# A two-helix minibinder on the surface of RimI

The surface covered by this binder was a patch of RimI, the ribosomal protein S18 acetylase from Bacteroidota. It took in a short strand, the loop that follows it, a second loop and the edges of nearby helices. Against it lay the two helices of a 70-residue minibinder.

Target sequence: MLEVINLIRTNSVNGDFKILVGELDRYLSGVNGDDDDFFRGHNKIDHLNHVIIAYSEGGAVGCGAFKVTMNKGVEIKRMYIRSEFRGNKIAVRILEELEKWARNEGFEHVVLETSKEMRSAIQLYRKKDYEVIPNYEPYTNMKSSICFKKIL

Starting binder: MSERERRAEIRRQVRLLFQESGQVALLIAELEALARDGSPRARKRAREIIRDLEEAFRLIGQAIERLRAV

Co-folded model of the target and the binder:
Amino acid sequence: MLEVINLIRTNSVNGDFKILVGELDRYLSGVNGDDDDFFRGHNKIDHLNHVIIAYSEGGAVGCGAFKVTMNKGVEIKRMYIRSEFRGNKIAVRILEELEKWARNEGFEHVVLETSKEMRSAIQLYRKKDYEVIPNYEPYTNMKSSICFKKIL
Amino acid sequence: MSERERRAEIRRQVRLLFQESGQVALLIAELEALARDGSPRARKRAREIIRDLEEAFRLIGQAIERLRAV
């Protein structure tokens, strides 16, 4: 039976977004130590005005966001799907909604950074017509990072 | 007003609120540079203003959520 997935447009004040970001940050910070995740959760000054949350049967199961950058661009941030819901094309739907939102607001390109070890994410972006570009700040010297760009 | 018209008006109001919170977010980002790189007095003042703008951003986001629950 196919689940009904609903996407909503919100901002980073949304409580479900904060919970999902906390999960993502804990996963990432597990590589970097216990205290880093806690401080990011308490001191995060992430004022993202463009947030998508995916809901299944009223429960938040994934998110994504973008922030406005220079030169009519946006940067994708906080792409995350709870593990139980992966493989249902939810990440594709969130990405497409963020691109549509950005295009409709007049932005002309999208950039993003991810880890070279995030194979599923890399496959997603390549399938969605993102192209690898040289790393941009603050990732310029981060050898583990791969950066992508798509023209809207 | 029909139910369809009411939902359309709520969507319009939500879009207007997103525009306002977007401007607040842009102002915060501009002030963050001053809070990092300004004189000691400028940095202190910028941080005070950022706190006020963060509350404004929070309140606008709350209004969006409440409006959608109507």

Every structure and binding change described here came from computation, with nothing measured. Each trial made substitutions in the running best, initially the starting binder, and was compared with it.

## The target's two loops and the strand beside them

Trial 1 changed serine 21 to asparagine and phenylalanine 57 to arginine, and came out behind in the prediction. The binder's Ser21 had hydrogen-bonded to the target's Asn49, while Phe57 had rested against the target's Asn11, Val13 and His47. The variant could not be placed reliably. A charged, flexible arginine may have been a poor replacement for the ring, though the longer side chain at 21 could also have interfered.

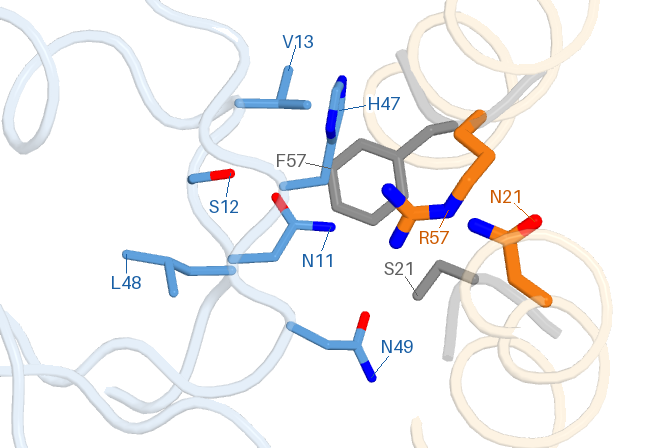
Phenylalanine 57 to arginine and serine 21 to asparagine, overlaid on the earlier pose near the target's Asn11, Val13, His47 and Asn49, with old side chains gray, new ones orange and target residues blue. In every panel, a dashed line is a polar contact in that particular model; the description keeps to bonds found in a majority of the models.

In trial 2, arginine 58 to glutamate with arginine 68 to tyrosine was predicted to be tolerated, with no real change. Glu58 kept the contact with the target's Val13 and added a salt bridge to its Lys18. Tyr68 preserved a hydrogen bond to the backbone of the target's Arg9. However, the binder's Gly22 and Glu54 lost their hydrogen bonds to the target's Asn49 and His47, perhaps cancelling the gain. Neither substitution was kept.

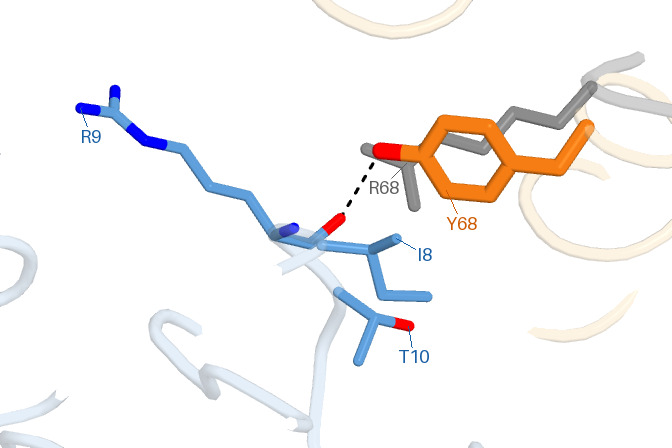
Arginine 68 to tyrosine beside the target's Ile8, Arg9 and Thr10.

Trial 3 combined alanine 25 to serine, isoleucine 64 to alanine and arginine 68 to isoleucine, giving a poorer predicted binder. Ala25 and Ile64 had only grazed the target's His47 and Asn11. No dependable pose emerged, but an isoleucine side chain cannot donate a hydrogen bond to the target's Arg9 backbone, which was one possible cost.

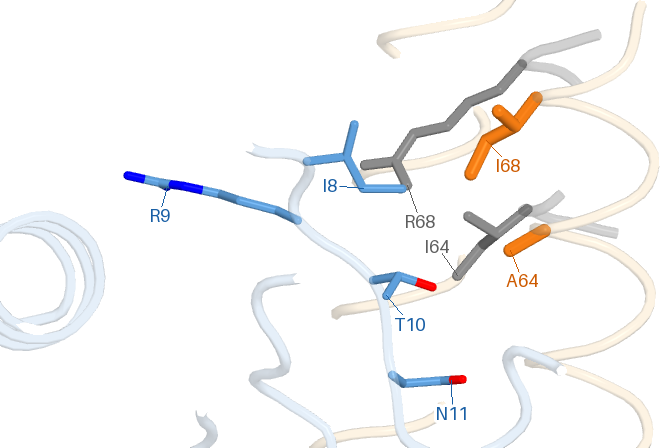
Arginine 68 to isoleucine and isoleucine 64 to alanine near the target's Ile8 to Asn11.

Trial 4, phenylalanine 18 to isoleucine alone, was expected to reduce affinity. In the first helix, Phe18 had lain against the target's Thr10 and Trp101, with a backbone hydrogen bond to its Asn49. The variant's placement was uncertain. Isoleucine is also hydrophobic, so its shape, branched right beside the backbone, may have been the difficulty.

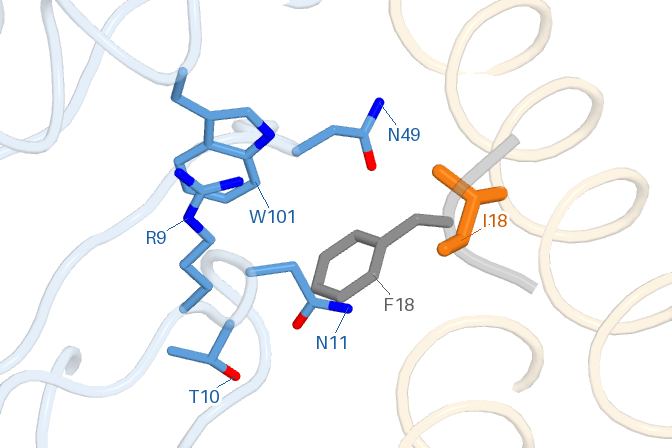
Phenylalanine 18 to isoleucine among the target's Thr10, Asn49 and Trp101.

## The binder's second helix and the target's Thr10, Asn14 and His47

Glutamate 54 to methionine and glutamate 65 to tyrosine, in trial 5, came out far behind in the prediction. Glu54 had hydrogen-bonded to the target's His47, and Glu65 to its Thr10 and Asn14. Removing both carboxylates may have cost the second helix its polar anchors, and the model found no convincing pose.

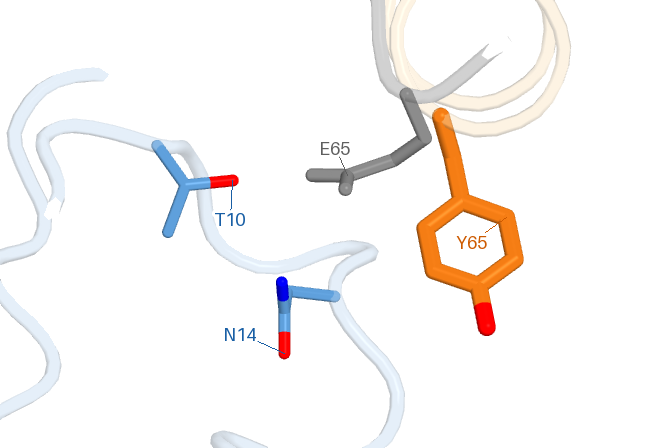
Glutamate 65 to tyrosine next to the target's Thr10 and Asn14.

Trial 6 changed glutamate 32 to lysine, phenylalanine 57 to leucine and arginine 58 to alanine, and was predicted to be severely damaging. Glu32 had just brushed the target's Ile45, whereas Phe57 and Arg58 had both covered its Val13. Shrinking those neighbours plausibly left the valine exposed, although without a reliable pose the charge reversal at 32 could not be excluded.

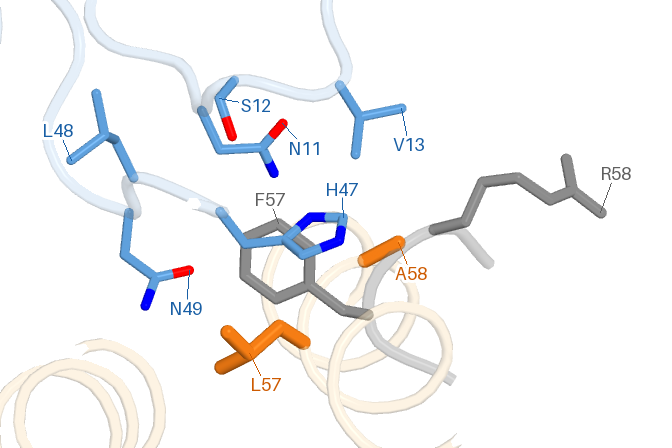
Phenylalanine 57 to leucine and arginine 58 to alanine by the target's Asn11, Val13 and His47.

Serine 21 to threonine, glutamate 65 to alanine and arginine 68 to glutamate made trial 7 a much poorer predicted binder. All the original residues had formed hydrogen bonds with the target: Ser21 with Asn49, Glu65 with Thr10 and Asn14, and Arg68 with the Arg9 backbone. Threonine retained a hydroxyl, but the other replacements gave up the groups probably responsible. The binding geometry was left unresolved.

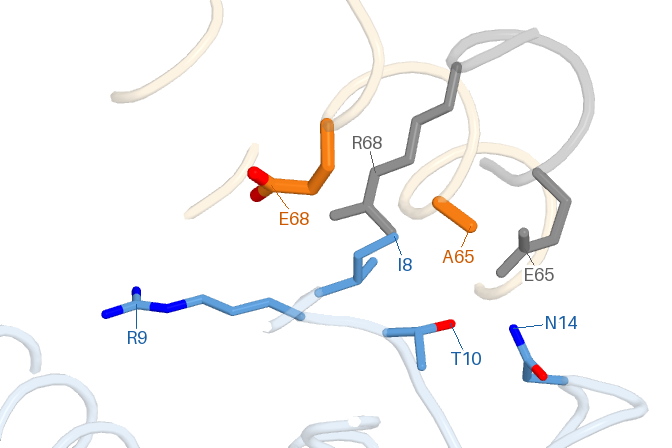
Glutamate 65 to alanine and arginine 68 to glutamate near the target's Arg9, Thr10 and Asn14.

## The binder's first helix and the target's His47, Asn49 and Trp101

Trial 8 brought phenylalanine 18 to asparagine, glycine 22 to alanine and arginine 58 to tryptophan, a set expected to reduce affinity. It put a small polar group where a ring had met the target's Trp101. It also added bulk where Gly22 had made a backbone hydrogen bond to the target's Asn49, and where Arg58 had touched its Val13. With no trustworthy pose, these effects could not be separated.

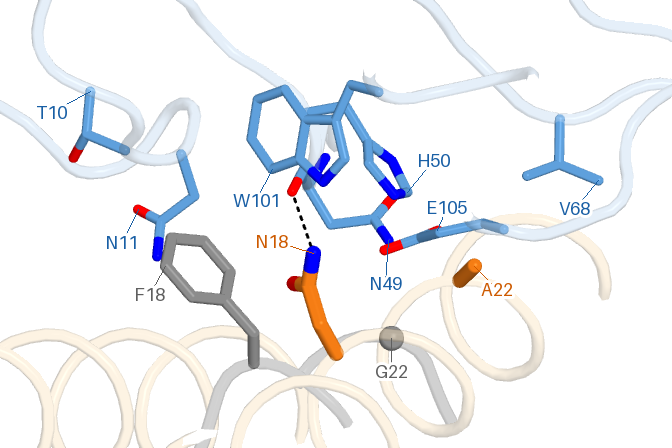
Phenylalanine 18 to asparagine and glycine 22 to alanine near the target's Thr10, Asn49 and Trp101.

In trial 9, isoleucine 28 to leucine and glutamate 54 to glutamine came out behind in the prediction. Both original residues had leaned on the target's His47, and Glu54 had also hydrogen-bonded to it. The substitutions were conservative, yet the pose became uncertain. Losing the negative charge beside the histidine was a possible cause.

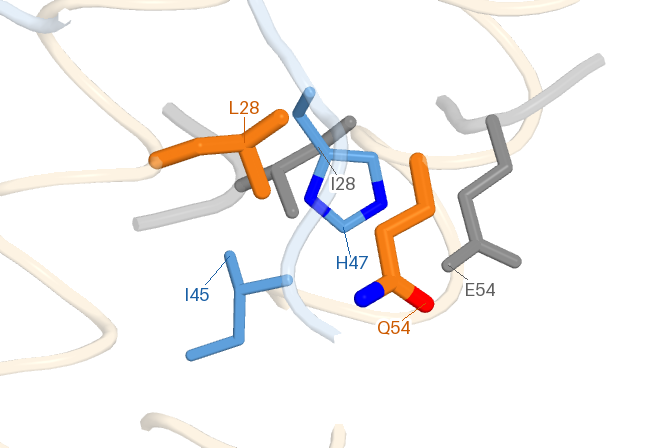
Glutamate 54 to glutamine and isoleucine 28 to leucine beside the target's Ile45 and His47.

Trial 10, with phenylalanine 18 to glutamine, isoleucine 28 to leucine and isoleucine 50 to leucine, was predicted to be highly damaging. Ile28 had touched the target's His47, while Ile50 had made no lasting contact. The sharpest chemical change was the polar amide facing the target's Trp101, making position 18 the likeliest suspect, though no firm pose was available to check this.

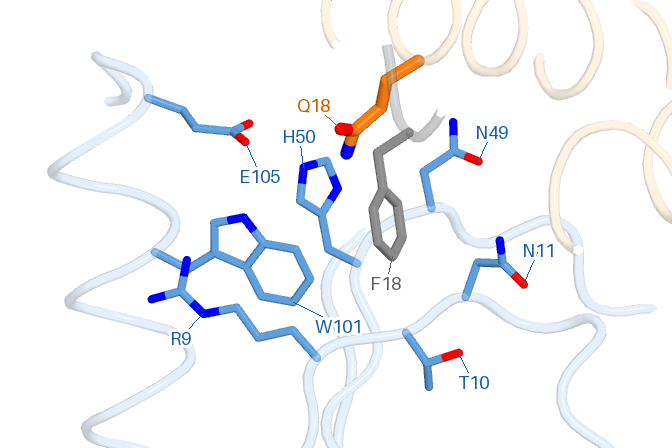
Phenylalanine 18 to glutamine near the target's Thr10, Asn49 and Trp101.

Trial 11 paired phenylalanine 18 to leucine with arginine 58 to glutamate, and was expected to enhance affinity. Leu18 kept the packing on the target's Thr10 and Trp101 and the backbone hydrogen bond to its Asn49, and now touched its Asn11 too. Glu58 traded contact with the target's Val13 for a salt bridge to its Lys18, while the binder's Ser21 gained a hydrogen bond to the target's Asn11. Leucine branches farther from the backbone than isoleucine, which may have let it fit, but this comparison could not divide the credit. Both substitutions entered the running best.

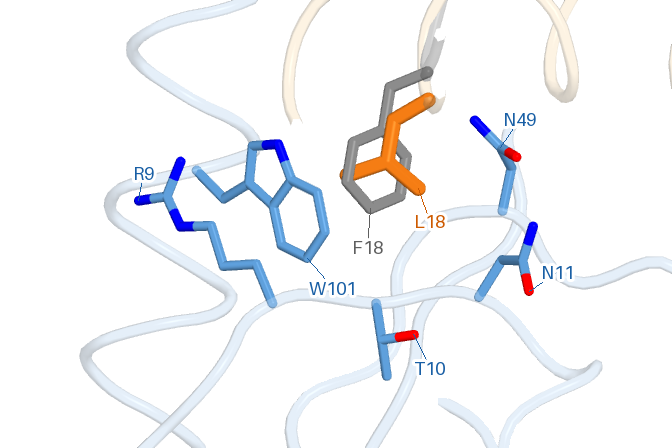
Phenylalanine 18 to leucine among the target's Thr10, Asn11, Asn49 and Trp101.

## The end of the binder's second helix and the target's strand

Trial 12 made one substitution, arginine 68 to tyrosine, and came out far ahead in the prediction. Arg68 had by then been touching the target's Ile8 as well as hydrogen-bonding to its Arg9 backbone. Tyrosine preserved both and added packing against Arg9, probably because it offers a flat ring together with a hydroxyl. This became the running best. It differed from the neutral variant of trial 2 only by the binder's Leu18, suggesting that the benefit depended on that leucine.

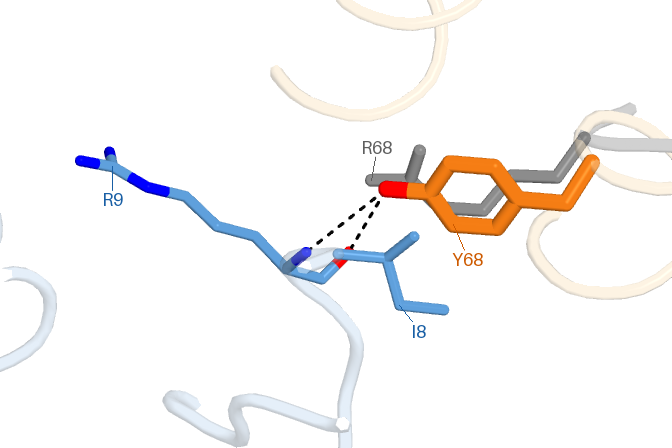
Arginine 68 to tyrosine against the target's Ile8 and Arg9.

Isoleucine 28 to leucine and tyrosine 68 to leucine, in trial 13, left predicted affinity about level. The binder, however, adopted a different pose. Leu28 lacked the old contact with the target's His47, and Leu68 lay against the target's His109 and Lys149, away from the strand. The result therefore did not show that leucine could do tyrosine's job, and the variant was set aside.

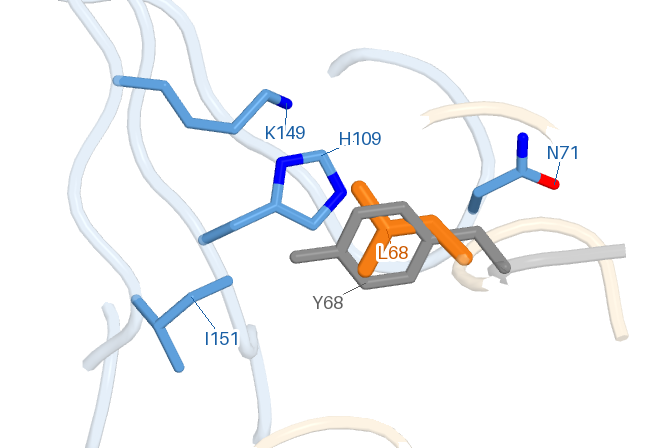
Tyrosine 68 to leucine near the target's His109 and Lys149, with the old binder overlaid on the new pose.

Trial 14 changed leucine 18 to glutamine, glycine 61 to arginine and tyrosine 68 to leucine, yielding a far poorer predicted binder with no settled pose. Leu18 had packed against the target's Arg9, Thr10, Asn11 and Trp101, and Tyr68 against its strand. Besides altering both, the variant placed a long side chain where Gly61 had skimmed the target's Asn11 and Val13, possibly crowding that loop.

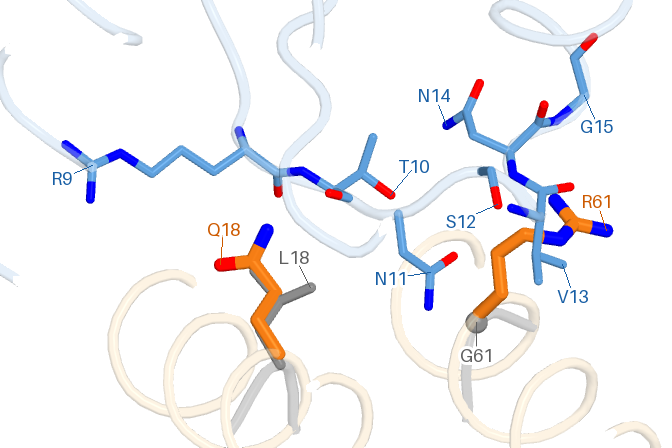
Leucine 18 to glutamine and glycine 61 to arginine, overlaid on the earlier pose along the target's Arg9 to Gly15.

In trial 15, glycine 22 to glutamate, glutamate 65 to aspartate and tyrosine 68 to phenylalanine were together expected to reduce affinity sharply. Gly22 had sat close against the target's Asn49, and Glu65 had packed on its Asn14 and hydrogen-bonded to its Gly15 backbone. The pose was unreliable. Crowding at 22, shorter reach at 65 or the missing hydroxyl at 68 could each have contributed.

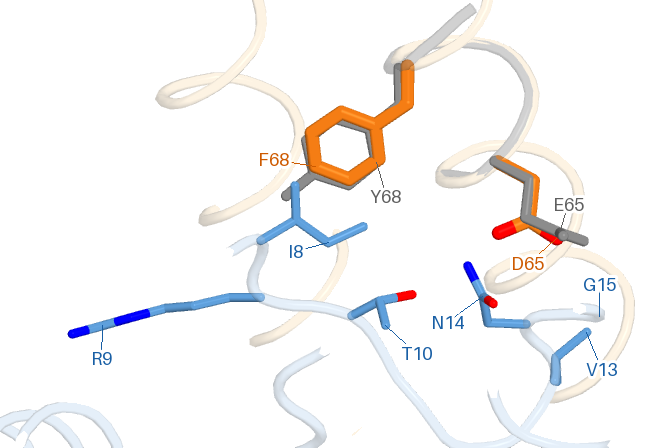
Tyrosine 68 to phenylalanine and glutamate 65 to aspartate, overlaid on the earlier pose near the target's Ile8, Arg9, Asn14 and Gly15.

## The binder's helices across the target's loops

Trial 16, leucine 18 to glutamine with glutamate 65 to alanine, came out far behind in the prediction. It removed the hydrophobic side chain facing the target's Trp101 and the carboxylate reaching its Gly15 backbone. Both helices probably lost some hold, and the binder could not be positioned with confidence.

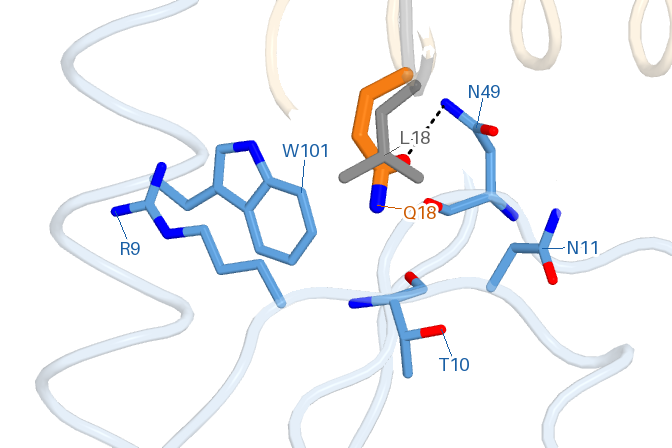
Leucine 18 to glutamine near the target's Arg9, Thr10, Asn11 and Trp101.

Trial 17 combined alanine 25 to leucine, aspartate 37 to asparagine and valine 70 to alanine, and was predicted to be advantageous. Where Ala25 had scarcely reached the target's His47, Leu25 packed against both His47 and Asn49. In exchange, the binder lost Gly22's hydrogen bond to that asparagine and Ile28's contact with that histidine. Positions 37 and 70 made no persistent target contact before or after, so better filling at 25 was the likeliest explanation, though it was not tested alone. All three were carried forward.

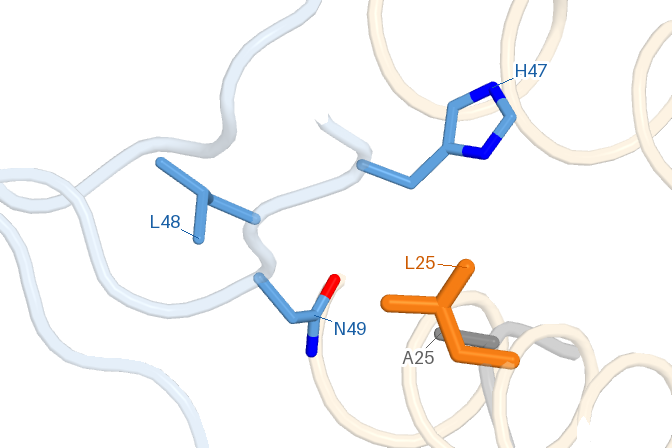
Alanine 25 to leucine beside the target's His47, Leu48 and Asn49.

Trial 18, phenylalanine 57 to glutamine, was predicted to be very damaging. The ring had packed against the target's Asn11, Val13 and His47, whereas glutamine only grazed its Asn11, Val13 and Asn49. As the sole substitution, it gave the clearest evidence that a broad hydrophobic side chain suited the space between the loops.

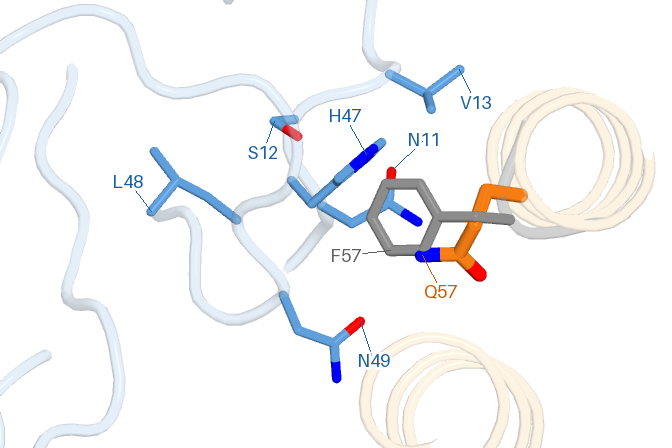
Phenylalanine 57 to glutamine among the target's Asn11, Val13, His47 and Asn49.

## The interface as a whole

The best design overall came from trial 17. It carried Leu18, Leu25, Asn37, Glu58, Tyr68 and Ala70, and came out far ahead of the start in the prediction, with a confidently modelled interface.

Final binder: MSERERRAEIRRQVRLLLQESGQVLLLIAELEALARNGSPRARKRAREIIRDLEEAFELIGQAIERLYAA

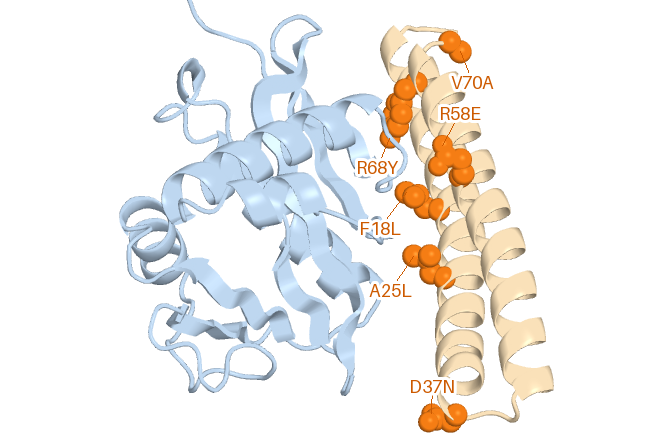
The final complex, with the target pale blue, the binder pale orange and side chains that differ from the start as orange spheres.

The predictions favored hydrophobic packing at several binder positions. These were leucine at 18 against the target's Arg9, Thr10, Asn11 and Trp101, phenylalanine at 57 between its loops, and probably leucine at 25 against its His47 and Asn49. With Leu18 present, they strongly favored tyrosine at 68, which both covered the target's strand and hydrogen-bonded to its backbone.

Around these, the favored design kept a small serine at 21 for the target's Asn49 and a glutamate at 65 for its Asn14 and Gly15. Glutamates at 54 and 58 lay against the target's His47 and Val13, although the salt bridge to its Lys18 was absent from the final model. Support for these polar residues was weaker, since none was changed alone.

The predictions argued most directly against isoleucine at 18 and glutamine at 57. From combined substitutions, they also suggested avoiding polar side chains at 18, any replacement of Glu65, and added bulk at the binder's Gly22 and Gly61, where the helices passed close to the target.